Q: What surface does this minibinder cover on its target, the protein from the first ORF in transposon ISC1904?

Target: MLRPKEACQRLGISYATLREYVKKGYIKPVILQSGKWRFREEDVERLMGIIRKRKVILYARVSSSTQKDDLVNQVKYLEEQVKEYDQVITDIGSKLNMKRKGFLKLLRMILNNEVSRVVVAYPDRLVRFGFEILEEVCKAHGCEIVVINQEDKEEELVEDLVSILVSFSGKLYGMRSHKYEKVKKCVEELKN

Starting binder: DILDELFRLQREYKADVAMLGQKAYEAGYTDASLDEIVEAIQMLGSLNELIKMAKKREAEARQ

Folding the sequences together gives this model.
Amino acid sequence: MLRPKEACQRLGISYATLREYVKKGYIKPVILQSGKWRFREEDVERLMGIIRKRKVILYARVSSSTQKDDLVNQVKYLEEQVKEYDQVITDIGSKLNMKRKGFLKLLRMILNNEVSRVVVAYPDRLVRFGFEILEEVCKAHGCEIVVINQEDKEEELVEDLVSILVSFSGKLYGMRSHKYEKVKKCVEELKN
Amino acid sequence: DILDELFRLQREYKADVAMLGQKAYEAGYTDASLDEIVEAIQMLGSLNELIKMAKKREAEARQ
Repeated sequence: MLRPKEACQRLGISYATLREYVKKGYIKPVILQSGKWRFREEDVERLMGIIRKRKVILYARVSSSTQKDDLVNQVKYLEEQVKEYDQVITDIGSKLNMKRKGFLKLLRMILNNEVSRVVVAYPDRLVRFGFEILEEVCKAHGCEIVVINQEDKEEELVEDLVSILVSFSGKLYGMRSHKYEKVKKCVEELKN
Repeated sequence: DILDELFRLQREYKADVAMLGQKAYEAGYTDASLDEIVEAIQMLGSLNELIKMAKKREAEARQ
């Protein structure tokens, strides 16, 4: 019988991820009368065999083709930080463009439970907005996002928000234009 | 007032996204359904940031 910390060490996962696996039924704890969890070694070994088949992916992105040297350097940096990985996925495109080929490939792999870890230099390599939501999606699929550098530069936030909200207004509200106008007004107030 | 409206929009969109996720799963995560998922992630993230900005501005105005 393993304690939760010992199970996490063998699986190479966080305690939060272990709790998510229990909630989803991937592994069943033995619950002591105290309410504490214990794990059978054979169950941990079975789960470890499943997790080891999932890939560790390095993801790198630059905004334009003129930054190709920066992309190469970003990949080298990630390879220095992560000694064991299975695949490198790269994109050339804006952080606002969520339909990047590499990113969609990565997301499909995550949704199909093929990825255990994604490593990026900064959160905005993946997305401009919705990083926390993407983390929740990844957690639901047994995938952890590892960010090497947590701080981002805050630039053009309001302009990016306006661009996104205008672009998706019809999809967000259907044909309810009064809600769209309220959101537009709110963003305009924040610009000033 | 603005915060109440933003929270209302967030609740409505979250309900729509939950239905979208189920439909995408049933379709097998096709290119079209992935496009919808990524749009939902970005839109919800944008709403969260807008709510954060509105809260910060409201707090500053009260000082």

A: It covers a largely helical, hydrophobic surface edged with basic residues. The binder's second helix runs from target L104 and R108, past F129 and F168, to L190, while its first helix lies against target K179, K182 and C186. All structures and binding effects here come from computation, not measurement. Each trial is compared with the reference, the best design so far.

Q: Would you expect D to E at binder position 35, with S to V at position 46, to destabilise the complex?

A: No, it is likely stabilised by a large margin, and this becomes the reference. Binder S46 only grazes target F129, L161 and I164, whereas valine packs against them. Binder E35 keeps the contact with target K99 and also reaches L104. Replacing a hydroxyl with a nonpolar group plausibly suits the hydrophobic patch, but neither mutation can be credited alone.

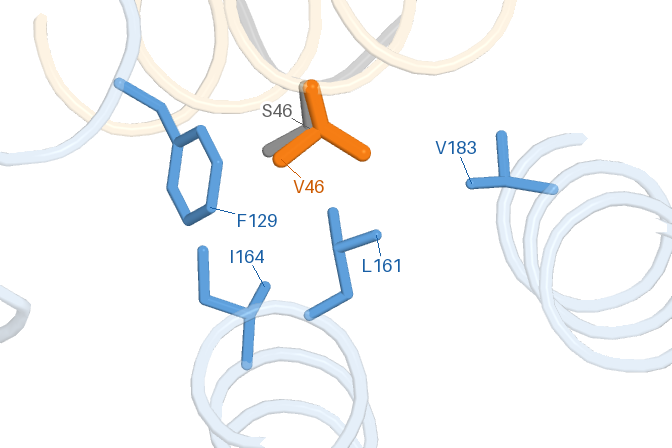
S to V at position 46 beside target F129, L161 and I164, with the old binder laid onto the new pose, the old side chain gray, the new orange and target residues blue. In every panel, a dashed line is a polar contact in that particular model; the description keeps to bonds found in a majority of the models.

Q: Is E to M at position 39 harmful or helpful to the complex?

A: Helpful, in the prediction, and it is carried forward. Glutamate forms salt bridges with target K99 and R176 and touches F168. Methionine gives up the bridges and lies against target M98, F168 and K171. One inference is that an uncharged side chain is easier to bury here.

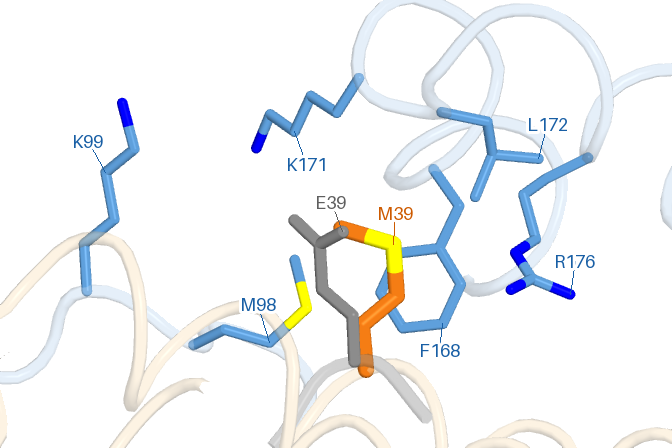
E to M at position 39, with target M98, K99, F168, K171 and R176.

Q: Is the version with L to Y at position 9 and R to N at position 57 a better binder than the reference?

A: No, it is predicted to be poorer, so the reference stays. Binder L9 rests on target K179, K182 and V183, where tyrosine finds no lasting contact. Binder R57 hydrogen-bonds to the backbone of target E189 and L190, while the shorter asparagine just brushes L190. Either loss could be responsible.

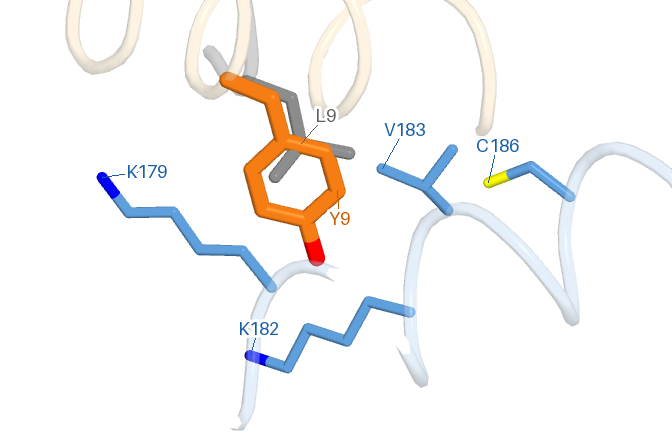
L to Y at position 9, with target K179, K182, V183 and C186.

Q: True or false: Q to M at position 42 would favor binding.

A: False; predicted binding is essentially unaffected, and glutamine stays. Methionine retains packing against target V127, I164 and F168 but loses F129, including a hydrogen bond to its backbone. That bond seems dispensable when a flexible, similarly sized side chain fills the space.

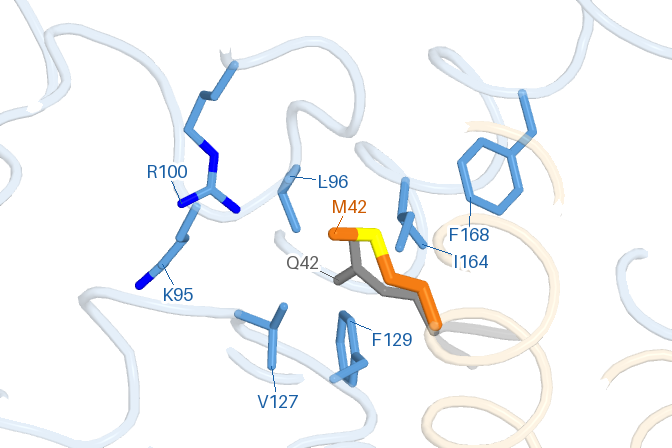
Q to M at position 42, with target V127, F129, I164 and F168.

Q: Does D to V at position 31, with L to Y at position 44, damage the interface?

A: No, binding likely holds, though neither is kept. Valine forfeits the aspartate's salt bridge with target R108 and most of its contact with L104. Tyrosine sits on target I133, as leucine does. Elsewhere, binder K14 gains a salt bridge with target E136, so gains may offset losses.

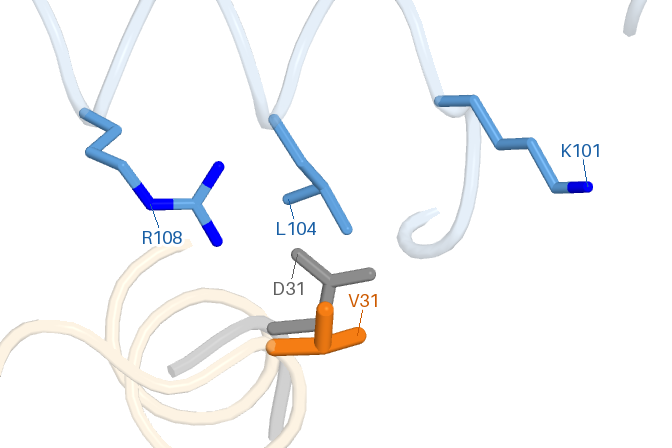
D to V at position 31, with target K101, L104 and R108.

Q: In what direction, if any, would L to I at position 9 and M to Q at position 39 move binding?

A: Predicted binding stays put, as does the reference. Isoleucine holds target K179 and V183 but loses K182, and glutamine holds target M98 and F168 but loses K171. This fits the idea that lacking a charge matters more at binder position 39 than methionine itself, although a new salt bridge from binder E12 to target K179 may be compensating.

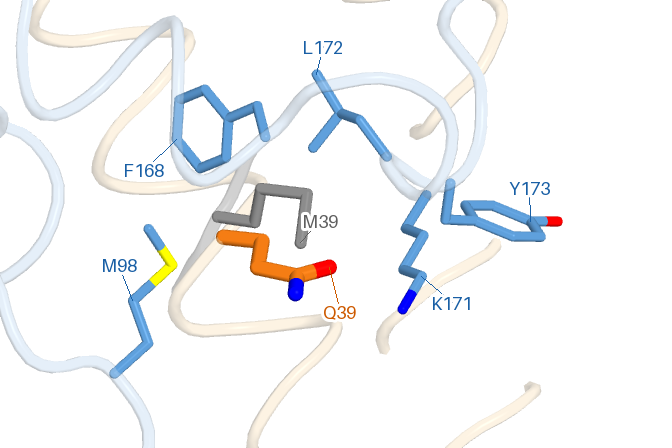
M to Q at position 39, with target M98, F168 and K171.

Q: Would you expect R to K at position 8 to destabilise the complex?

A: No, stability likely stays the same, and arginine remains. It has no steady partner on the target. Lysine comes close to target K182, but the like charges carry no evident cost.

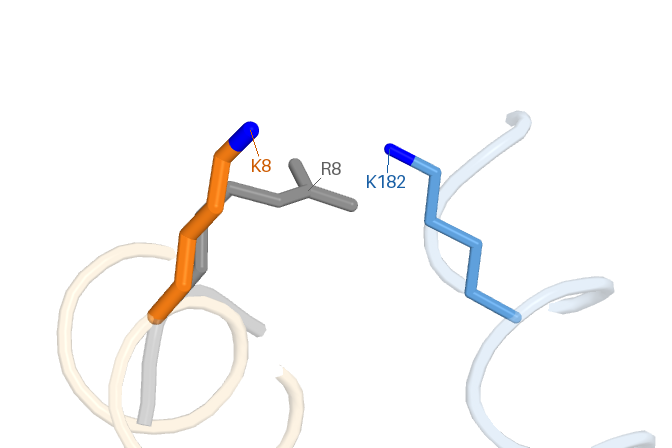
R to K at position 8, with target K182.

Q: Is E to Y at position 35, with G to L at position 45, harmful or helpful?

A: Very harmful, by the prediction, so both are dropped. Tyrosine keeps the glutamate's contact with target K99 but loses L104. Leucine presses on target F129, G130 and I133, which glycine only skims, while binder L34, V38 and I41 each lose packing. Leucine may be wedging the helix away, but its effect is not separated from the tyrosine's.

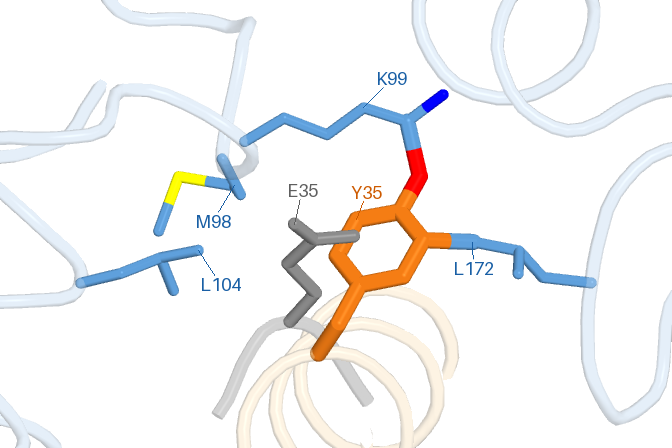
E to Y at position 35, with target M98, K99 and L104.

Q: Do E to Q at position 36 and V to A at position 46 make a better binder than the reference?

A: No, the two are predicted to be on par, and the reference stands. Binder E36 hardly reaches target Y173, while glutamine settles on target L172. Alanine keeps the valine's contact with target F129 and exchanges L161 and I164 for L165. A smaller nonpolar residue thus seems tolerable at position 46, at least in this pairing.

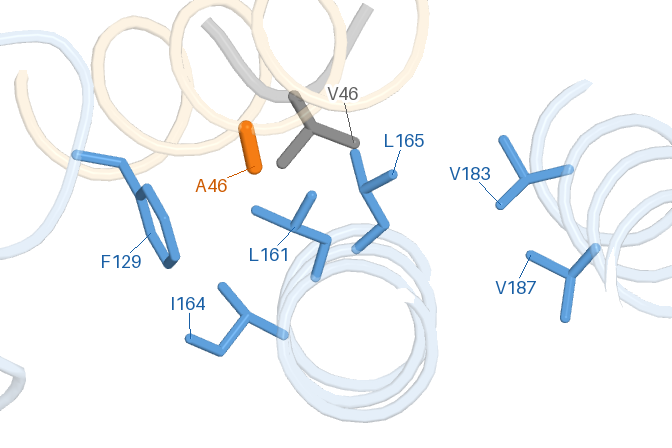
V to A at position 46, with target F129, L161, I164 and L165.

Q: True or false: relative to the reference, Q to F at position 42 would favor binding.

A: False; it is expected to disfavor binding and is not kept. The ring adds target L96 and M98 but loses the glutamine's hydrogen bond to F129, and binder V46 parts from target I164. Methionine loses that bond without penalty, so the ring's rigid bulk is the likelier cause.

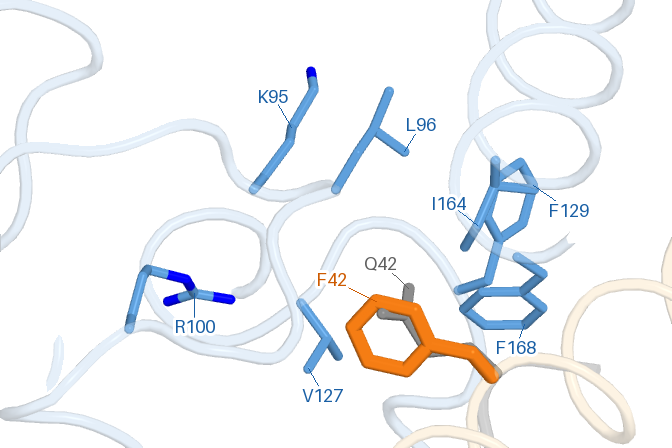
Q to F at position 42, with target L96, V127, F129, I164 and F168.

Q: Can you tell whether E to N at position 36 damages the interface?

A: Binding likely holds, and the reference is unchanged. Asparagine lies against target Y173, which glutamate scarcely meets, but the closer contact brings no clear advantage.

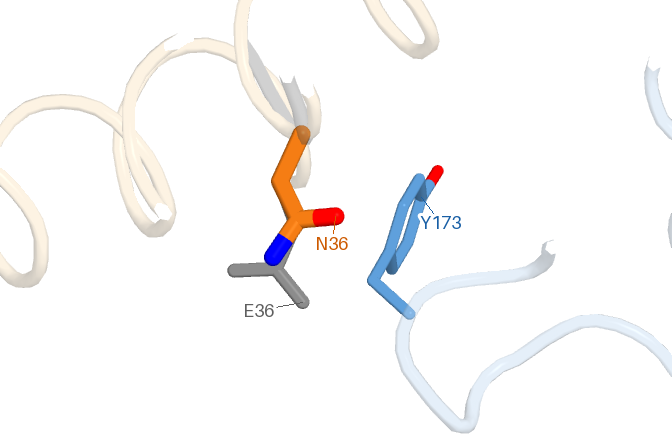
E to N at position 36, with target Y173.

Q: Which way, if any, would I to F at position 37 and L to V at position 47 move binding?

A: Upward, in the prediction, and both enter the reference. Binder I37 only grazes target L111, whereas phenylalanine spans target L111 and V137. Valine largely gives up the leucine's contact with target V183. The ring's reach across hydrophobic surface is a plausible source of the gain, though neither mutation is tried alone.

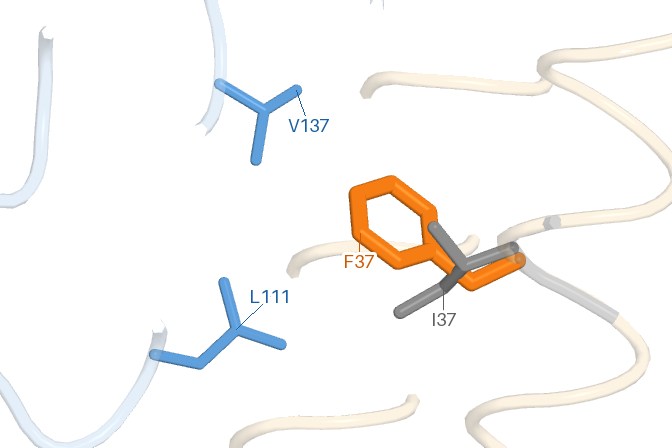
I to F at position 37, with target L111 and V137.

Q: Would you expect I to K at position 41 and L to F at position 50 to destabilise the complex?

A: Yes, it is likely destabilised severely, and neither is kept. Lysine loses the isoleucine's contact with target G130 and puts a charge beside hydrophobic I133. Phenylalanine keeps target L190 but trades V187 for L161, V162 and L165. Binder E5 and L9 also lose hold of target K182. A buried charge, crowding by the ring, or both could be to blame.

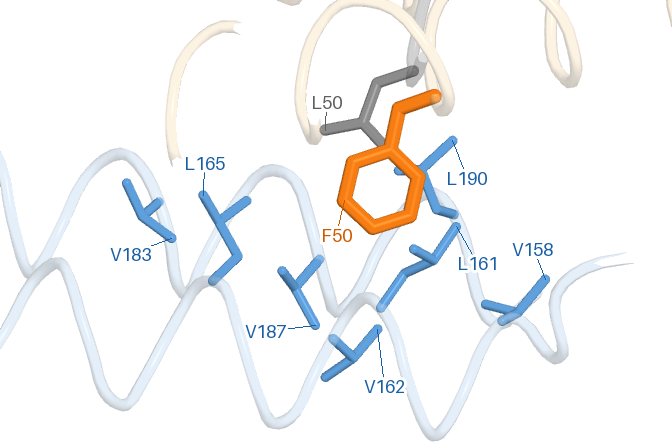
L to F at position 50, with target L161, V162, L165, V187 and L190.

Q: Is L to H at position 6, with Y to F at position 13, harmful or helpful?

A: It is predicted to be very harmful, so the reference stays. The direct contacts don't explain this: histidine still meets target C186, and phenylalanine still meets target K179 and V183. However, binder I2 comes away from target C186, E189 and L190, which suggests that the start of the first helix is less well seated.

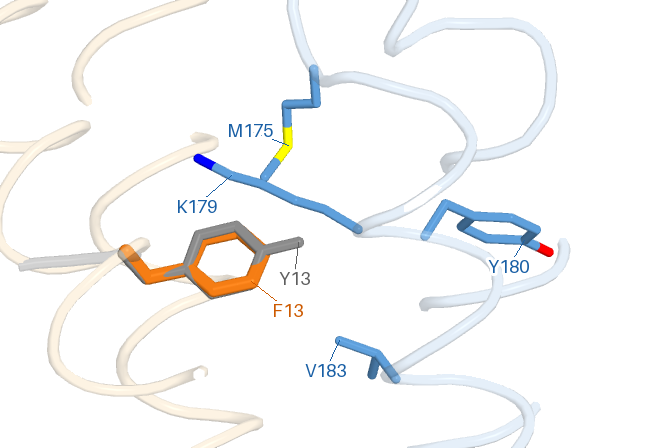
Y to F at position 13, with target K179, Y180 and V183.

Q: Is the version with A to E at position 32 a better binder than the reference?

A: No, their computed binding is on par, and alanine stays. Neither side chain engages the target consistently. Binder M39 loses contact with target L172, at no apparent cost.

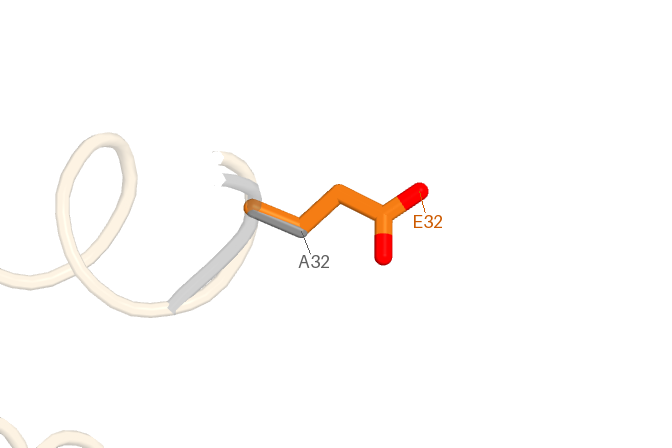
A to E at position 32, with no target residue close enough to be drawn.

Q: True or false: R to H at position 57 would favor binding.

A: False; modelled binding is about the same, and arginine is retained. Histidine loses the hydrogen bonds to the backbone of target E189, L190 and N192 but still rests on L190. That packing may matter more than the bonds, which would also fit the poorer variant containing asparagine here.

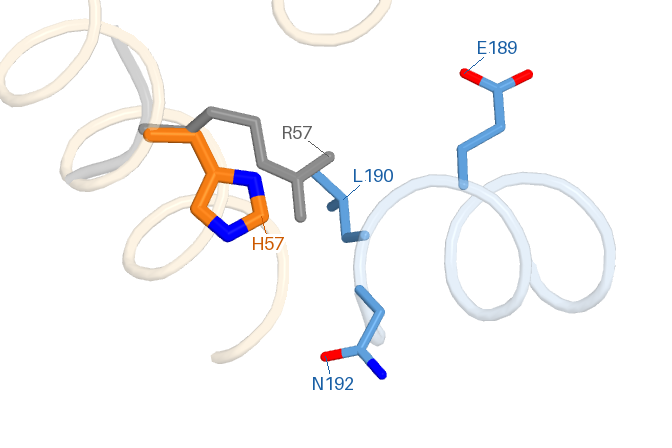
R to H at position 57, with target E189, L190 and N192.

Q: Which design ranks best overall?

A: The one carrying D to E at position 35, I to F at position 37, E to M at position 39, S to V at position 46 and L to V at position 47. It is predicted to bind far better than the start, with a confidently modelled interface.

Final binder: DILDELFRLQREYKADVAMLGQKAYEAGYTDASLEEFVMAIQMLGVVNELIKMAKKREAEARQ

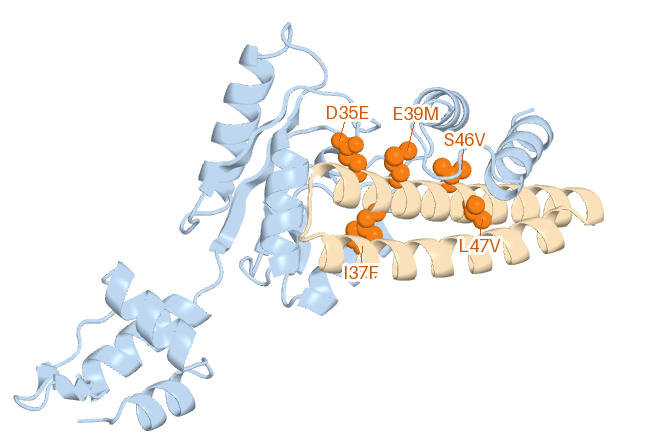
The whole final complex, with the target pale blue, the binder pale orange and side chains that differ from the start as orange spheres.

Q: What does this target want from a binder?

A: The predictions favor a mostly nonpolar face on the second helix, with side chains sized to fit. That means an uncharged residue at binder position 39 against target M98 and F168, glutamine or methionine at 42, and a small nonpolar residue at 46 against target F129. The best design also puts an aromatic ring at 37 against target L111 and V137, and retains binder I41, G45 and L50.

Around that core, they favor leucine or isoleucine at binder position 9 against target K179 and V183, and a residue at 57 that reaches target L190. Binder positions 8, 32 and 36 tolerate the substitutions tried.

They disfavor phenylalanine at 42 and the pairing of tyrosine at 9 with asparagine at 57. The largest predicted losses come from tyrosine at 35 with leucine at 45, lysine at 41 with phenylalanine at 50, and histidine at 6 with phenylalanine at 13. Blame within each pair is unresolved, but the pattern suggests preserving the first helix's packing and keeping charge and excess bulk out of the middle of the interface.